# Changing a minibinder against very-short-patch-repair endonuclease

Our target is very-short-patch-repair endonuclease: MSGFNANRVEVVRPGVSRTYAHLRVRRRVVPKDQLVRIGIYPVTSLERTLVDVARDCPLELAVPMLDHALRGQSTTLPALGSAVERCAEVVGTRMVETALELADERRESVAESICAVRFFEHGVVGFVPQVNIFDAEHWLGRVDFCCEEAKVVVEVDGMGKYSLGSGDPGRELEKEKLRESAITAAGYRVVRLTWRQLFRSEPFARIRSVTAERLASI

We start from this minibinder: MAFYLIGPEGIFGPDDSDDEIYERLVEVYGSVDAVIKESRDIIEETDSEYTKRNHEYLLELFLERR

In silico complex, binder last:
């Protein structure tokens, strides 16, 4: 049975060349306020949407959506698991399982979620999100990702620095340089990624290499 | 098909209008020209077909309104 392509329906909006969603994803969504107004928590259109996205869309869309929903407490992994069990759909179940395994509510931005997907896609292992870094008992900061064994830190620059954020940008930049210097002095290699770099292969190949070299030197 | 766009400040879904997307991304990037430049750079550099299509949509949206 080769129904994989038969489960896709492409609907192209004007000016959009997106790939198509699964037929189930494109069905009319039950109005969200109708589900919530009863105060009962059935499997909602949110869980159905998230499972369908995880089944039919790339991880770089699915994982950020899952992380966001989990972090915002709009759903839970058990509720998502129940939604998967209720789906008769067999095609794409491994993609759903992979997306749910990658999902992590600790990530604080879409950029971090995409970074984690890119780690997975490039075989970069050992990085844990939102790690507190210490020098002895002195707290130095919380970093986006850390491979403690290799003492490698990966920070994803927030896009907020393109907008005029709150506070004094010059002082915030200086504080960040001092924090990074302290983390580096504690023996960590800090790699910073921009939004654009998340979508290139080379930065992740380099992170994998740096991490492997440091593990071999220990 | 459900229509989703990934941006640095979040995800836009099928209920977000092109005007809302435009206004949010100008706010995030600081200018229309900044969005256009970043989108072009990503389209050229990415190894992801989805990411390429995502930013081609954004580029077209912004060029039409420039």
């Amino acid at each position: 049975m080769s129904g994989f392509n038969a489960n896709r329906v492409e609907v192209v909006r004007p000016g959009v060349s997106r790939t198509y969603a699964h037929l189930r994803v494109r069905r009319r969504v039950v109005p969200k306020d109708q589900l919530v107004r009863i105060g009962i928590y059935p499997v909602t259109s949110l869980e159905r949407t998230l499972v369908d996205v995880a089944r039919d869309c790339p991880l770089e869309l699915a994982v950020p959506m899952l992380d966001h929903a989990l972090r915002g407490q709009s759903t839970t992994l058990p509720a998502l698991g129940s939604a998967v069990e209720r789906c008769a759909e067999v095609v794409g179940t491994r993609m759903v399982e992979t997306a749910l395994e990658l999902a992590d509510e600790r990530r604080e931005s879409v950029a971090e979620s995409i970074c984690a997907v890119r780690f997975f896609e490039h075989g970069v292992v050992g990085f844990v999100p939102q790690v507190n870094i210490f020098d002895a008992e002195h707290w130095l900061g919380r970093v986006d990702f850390c491979c403690e064994e290799a003492k490698v830190v990966v920070e994803v620059d927030g896009m907020g620095k393109y907008s005029l954020g709150s506070g004094d940008p010059g002082r915030e930049l200086e504080k960040e340089k001092l924090r990074e210097s302290a983390i580096t002095a504690a023996g960590y290699r800090v790699v910073r990624l921009t939004w654009r770099q998340l979508f290139r292969s080379e930065p992740f190949a380099r992170i994998r290499s740096v991490t492997a070299e440091r593990l071999a030197s220990i | 098909m459900a229509f989703y766009l990934i941006g640095p400040e979040g995800i836009f879904g099928p209920d977000d209008s092109d005007d809302e997307i435009y206004e949010r991304l100008v706010e995030v990037y600081g200018s229309v020209d900044a969005v256009i430049k970043e989108s072009r750079d990503i389209i050229e550099e990415t190894d992801s077909e989805y990411t390429k299509r995502n930013h081609e949509y954004l580029l077209e949206l912004f060029l039409e309104r420039r």

Every structure here is predicted, and every statement about binding comes from those predictions, with nothing measured.

## p.Met1Leu, p.Glu38Arg, p.Thr51Asp and p.Glu56Met

Among these binder residues, helical Thr51 hydrogen-bonds to target Glu60 and rests against Phe199. Met1 and Glu38 only graze the target, and Glu56 makes no lasting contact.

Computed binding goes down sharply, leaving no reliable pose. Aspartate may repel target Glu60, though we cannot separate the four changes.

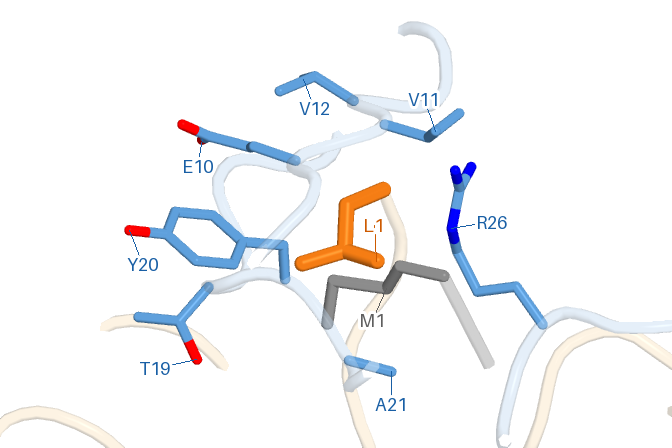
Here p.Met1Leu is overlaid on the earlier pose, old side chain gray and new orange, with target residues including Tyr20 in blue. Here and below, any dashes link polar atoms that lie close in one sampled model; the text counts only contacts that most of the models share.

## p.Ala2Met and p.Asp47Tyr

Ala2 brushes target Ala21. Loop residue Asp47 forms a salt bridge with target Arg118 and hydrogen bonds with Ser201 and the Phe199 backbone.

The prediction is about level, so we keep the starting design. In a shifted pose, Tyr47 lies against target Arg118, His122 and Ser201 and hydrogen-bonds to Glu121, perhaps offsetting the contacts lost.

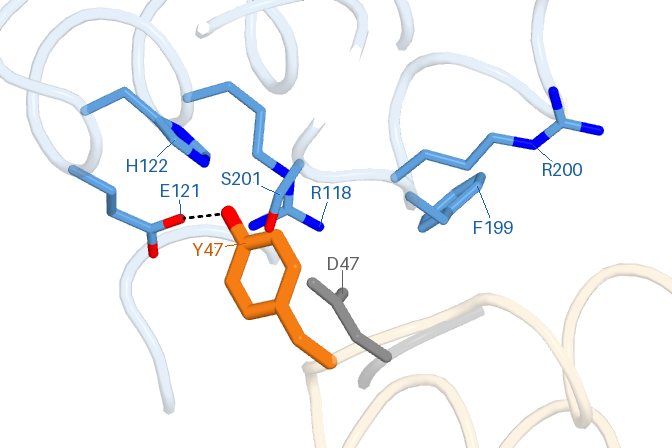
We see p.Asp47Tyr with target Arg118, Glu121 and His122.

## p.Ile6Phe and p.Ile11Asn

Now take the strands. Ile6 touches target Leu61 and Trp195, while Ile11 covers target Leu61, Pro64 and Met65.

Predicted affinity is lower, and the binder's placement is uncertain. Phenylalanine may crowd the site, or polar asparagine may suit this greasy patch poorly.

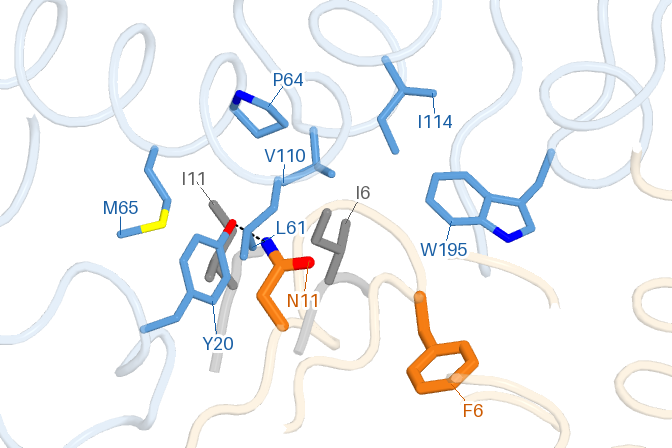
Both p.Ile6Phe and p.Ile11Asn appear with target Leu61, Met65 and Trp195.

## p.Phe3Leu, p.Glu27Ala, p.Glu45Pro and p.Ser48Pro

Phe3 and Glu27 have no stable target partners. Helical Glu45 pairs with target Arg196, and loop residue Ser48 hydrogen-bonds to target Glu60.

This variant ranks far lower, with no dependable pose. The prolines remove polar side chains and could distort the backbone, although neither is tested alone.

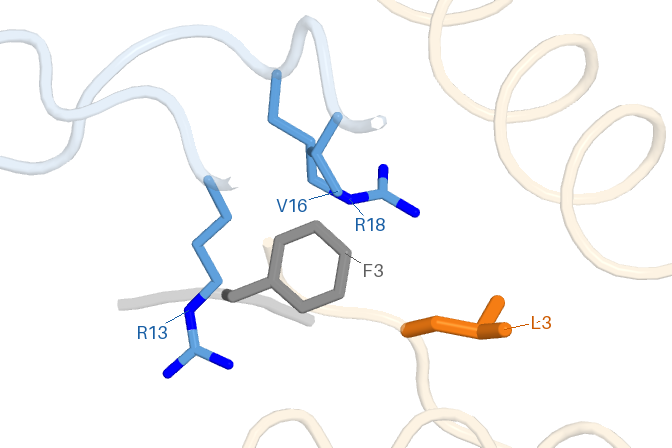
Overlaid on the earlier pose, p.Phe3Leu appears with target Arg13, Val16 and Arg18.

## p.Pro14Glu

The binder's Pro14 sits in a loop, without consistently touching the target.

The result is a predicted loss and an unsettled pose. Contacts do not explain it; proline's rigidity may help shape the loop.

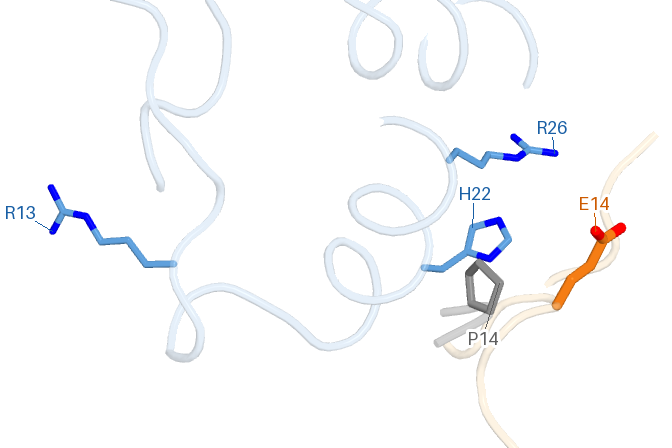
This view shows p.Pro14Glu with target Arg13, His22 and Arg26.

## p.Ile11Thr

Here Ile11 changes alone, over target Leu61, Pro64 and Met65.

The variant comes out behind in the prediction, without a clear pose. Threonine keeps the branching but is smaller and more polar, suggesting that this patch favors hydrophobic bulk.

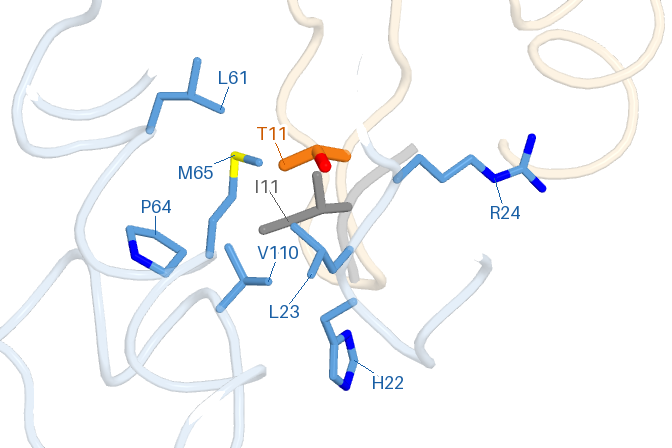
Target Leu61, Pro64 and Met65 accompany p.Ile11Thr.

## p.Asp47Pro

We return to Asp47 and its links to target Arg118, Phe199 and Ser201.

Computed binding goes down, and no trustworthy pose emerges. Since tyrosine is tolerated here, proline's constraint on the loop is a likelier cause than the missing charge.

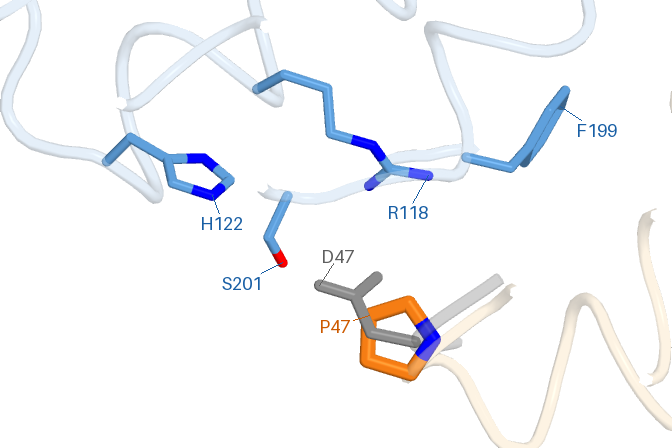
We see p.Asp47Pro with target Arg118, Phe199 and Ser201.

## p.Met1Tyr, p.Pro8Phe, p.Arg53Tyr and p.Tyr57Asn

Loop residue Pro8 nestles against target Met159 and Trp195. Met1 grazes target Tyr20, while the binder's helical Arg53 and Tyr57 lack regular partners.

The predicted loss is large, with no convincing placement. Replacing compact Pro8 might disrupt its fit, but the other changes could contribute.

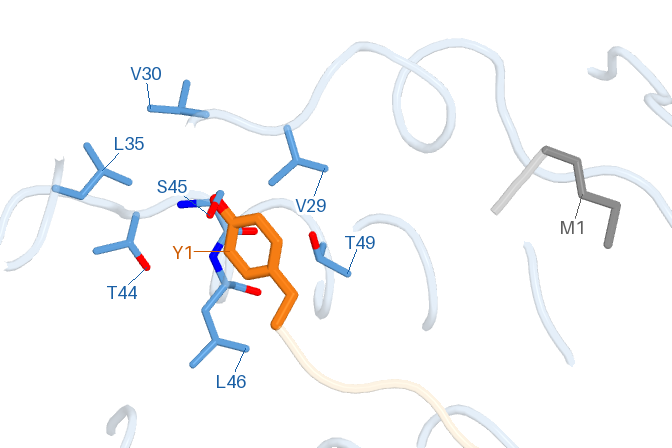
Laid onto the earlier pose, p.Met1Tyr appears with target Val29, Leu35 and Leu46.

## p.Tyr50Met

Tyr50, in the third helix, leans on target Pro58, Glu60 and Leu61.

This variant ranks lower, and its pose is uncertain. Flexible methionine probably covers that surface less well than a flat aromatic ring.

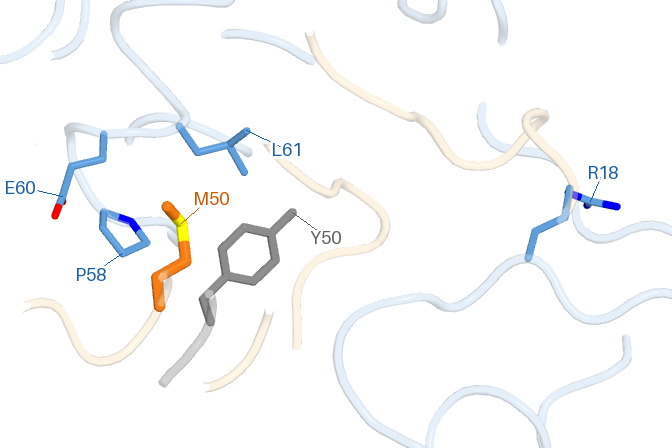
Target Pro58, Glu60 and Leu61 are drawn with p.Tyr50Met.

## p.Arg53Ala

A turn further along that helix, Arg53 has no persistent target contact.

Predicted affinity is much higher, making this the best design so far. The pose shifts, and Ala53 meets target His22 and Leu23. Binder Met1, Ala2 and Phe3 engage target Arg24, Val25 and Leu23, respectively, while binder Thr46 and Asp47 lose contacts with target Phe199. Removing a long, charged side chain plausibly lets the helix settle closer.

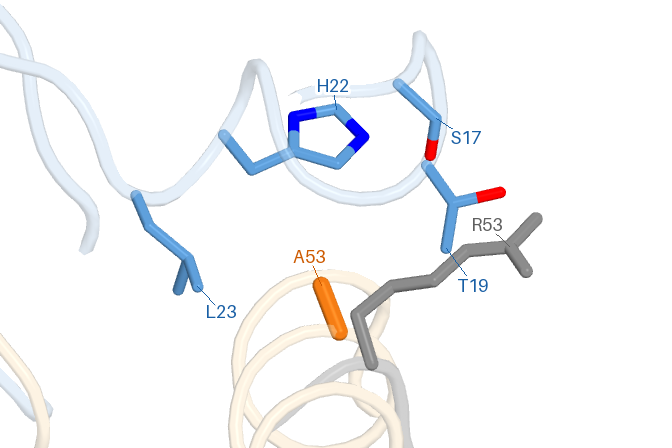
Here is p.Arg53Ala with target His22 and Leu23.

## p.Glu27Lys and p.Tyr50Trp

With Ala53 carried forward, Tyr50 touches target His22 and Leu23 as well as Pro58, Glu60 and Leu61. Glu27, in the binder's first helix, still lacks a partner.

Computed binding goes up, and we keep both changes. Trp50 retains most of that packing and hydrogen-bonds to the backbone of target His22, while Lys27 stays unengaged. The larger ring is the likelier contributor, though it is not isolated.

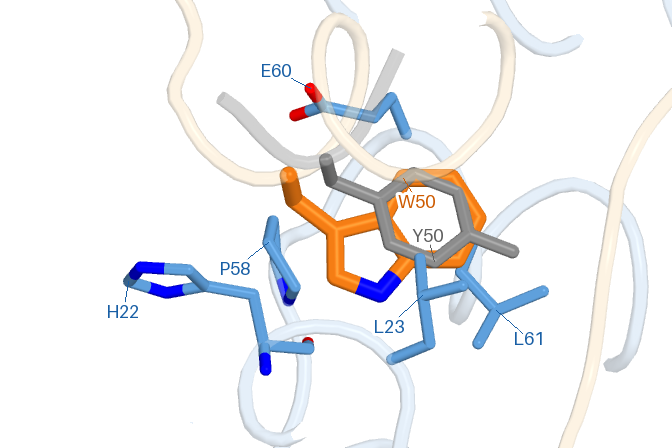
We see p.Tyr50Trp with target His22, Leu23 and Pro58.

## p.Asp41Met and p.Glu49Pro

Asp41, in the second helix, forms a salt bridge with target Arg196. Glu49, starting the third, skims target His22.

Against the best design so far, this is a predicted loss. Met41 still touches target Arg196 without the charge pairing, and Pro49 remains peripheral. Either the missing salt bridge or proline's stiffness could be responsible.

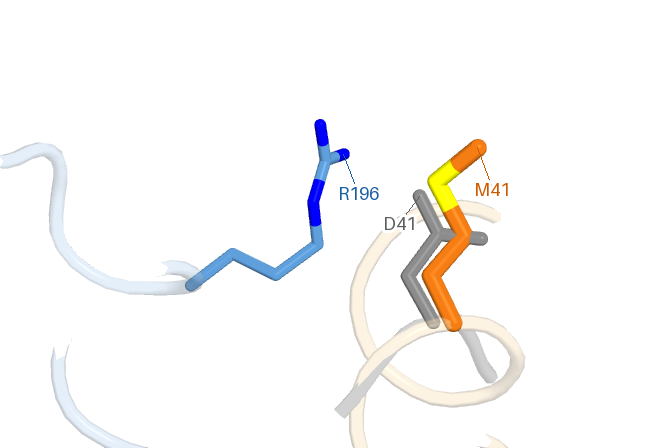
This view shows p.Asp41Met with target Arg196.

## p.Ile11Arg and p.Thr51Ser

Ile11 now sits against target Pro64, Met65 and Val110, and Thr51 still engages target Glu60 and Phe199.

The pair comes out far behind in the prediction. The binder shifts: Arg11 trades target Pro64 and Met65 for His68, Ser51 lacks the bond to target Glu60, and the binder's first residues lose contacts. A charge probably suits the hydrophobic patch poorly, though serine may share the blame.

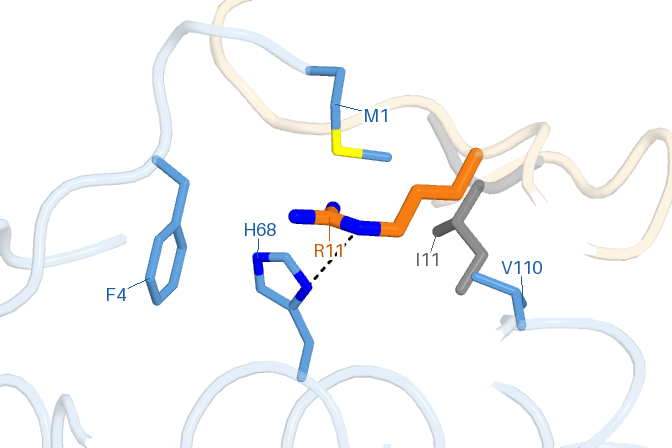
With the old binder laid onto the new pose, p.Ile11Arg appears with target His68 and Val110.

## p.Met1Pro, p.Ala2Gly, p.Glu56Gln and p.Glu60Lys

Met1 lies against target Arg24 and Arg26, and Ala2 shares a backbone hydrogen bond with target Val25. In the third helix, Glu56 is unengaged, while the binder's own Glu60 hydrogen-bonds to target Tyr20.

This variant ranks higher and becomes the best design so far. Yet none of the new residues holds a target contact, so contacts leave the gain unexplained.

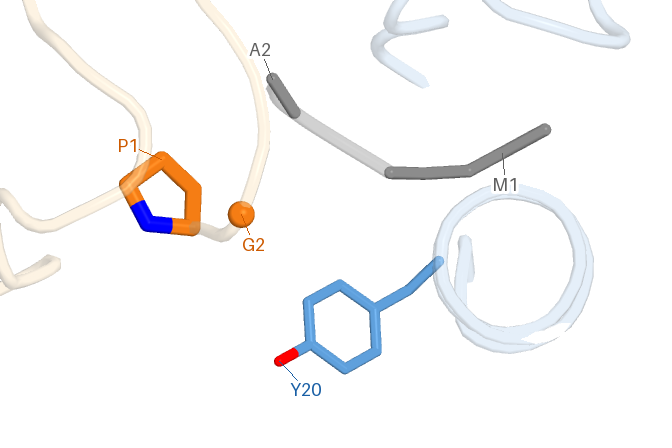
Target Tyr20 appears with p.Met1Pro and p.Ala2Gly, the old binder overlaid on the new pose.

## p.Asp41Met

On that design, Asp41, the salt-bridge partner of target Arg196, changes alone.

Predicted affinity is essentially unchanged, and we retain aspartate. The pose shifts, with Met41 resting against target Arg196. The salt bridge seems dispensable, which points toward Pro49 in the earlier pairing, although the background differs.

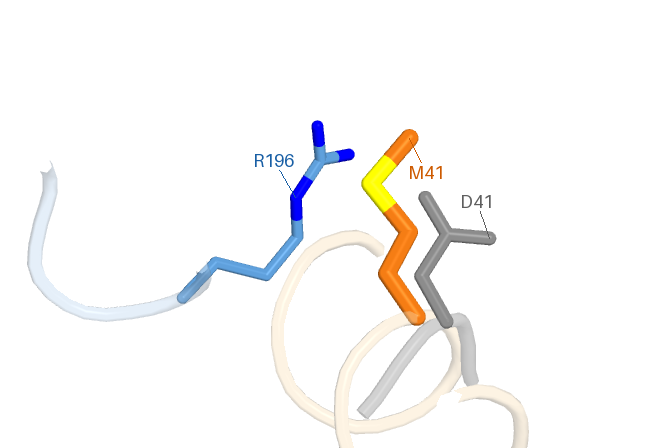
Target Arg196 is drawn with p.Asp41Met.

## What the predictions favor

The best design overall ranks far above the start. It carries p.Met1Pro, p.Ala2Gly, p.Glu27Lys, p.Tyr50Trp, p.Arg53Ala, p.Glu56Gln and p.Glu60Lys.

Its sequence is: PGFYLIGPEGIFGPDDSDDEIYERLVKVYGSVDAVIKESRDIIEETDSEWTKANHQYLLKLFLERR

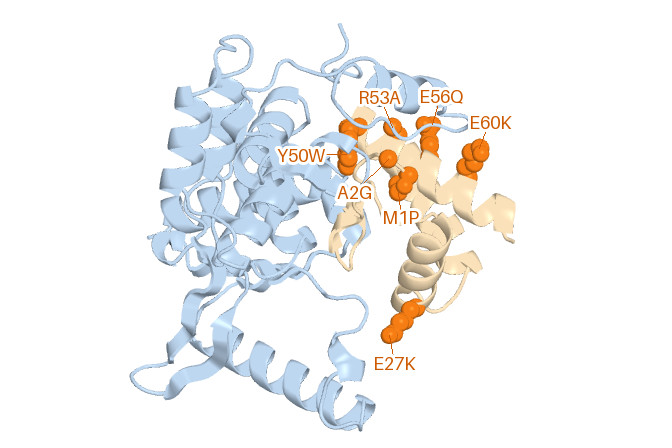
The whole final complex shows the target in pale blue, the binder in pale orange and changed side chains as orange spheres.

So what does this target want? The predictions favor hydrophobic cover for its Leu61, Pro64 and Met65, supplied by binder Tyr4, Ile11 and an aromatic ring at position 50. They also favor small alanine at binder position 53, the clearest single gain.

In the modelled complex, binder Pro8 fits against target Met159 and Trp195, while binder Ile6, Ile42, Thr51 and His55 gather around target Phe199. The hydroxyl-bearing Ser48 and Thr51 hydrogen-bond to target Glu60. Acidic Asp41 and Glu45 face target Arg196, though position 41 tolerates methionine.

The predictions argue against polar residues at binder position 11, methionine at 50, proline at 47 and glutamate in place of Pro14. Less certainly, because those changes come in groups, they discourage replacing Pro8 or Thr51 and putting proline at 45, 48 or 49.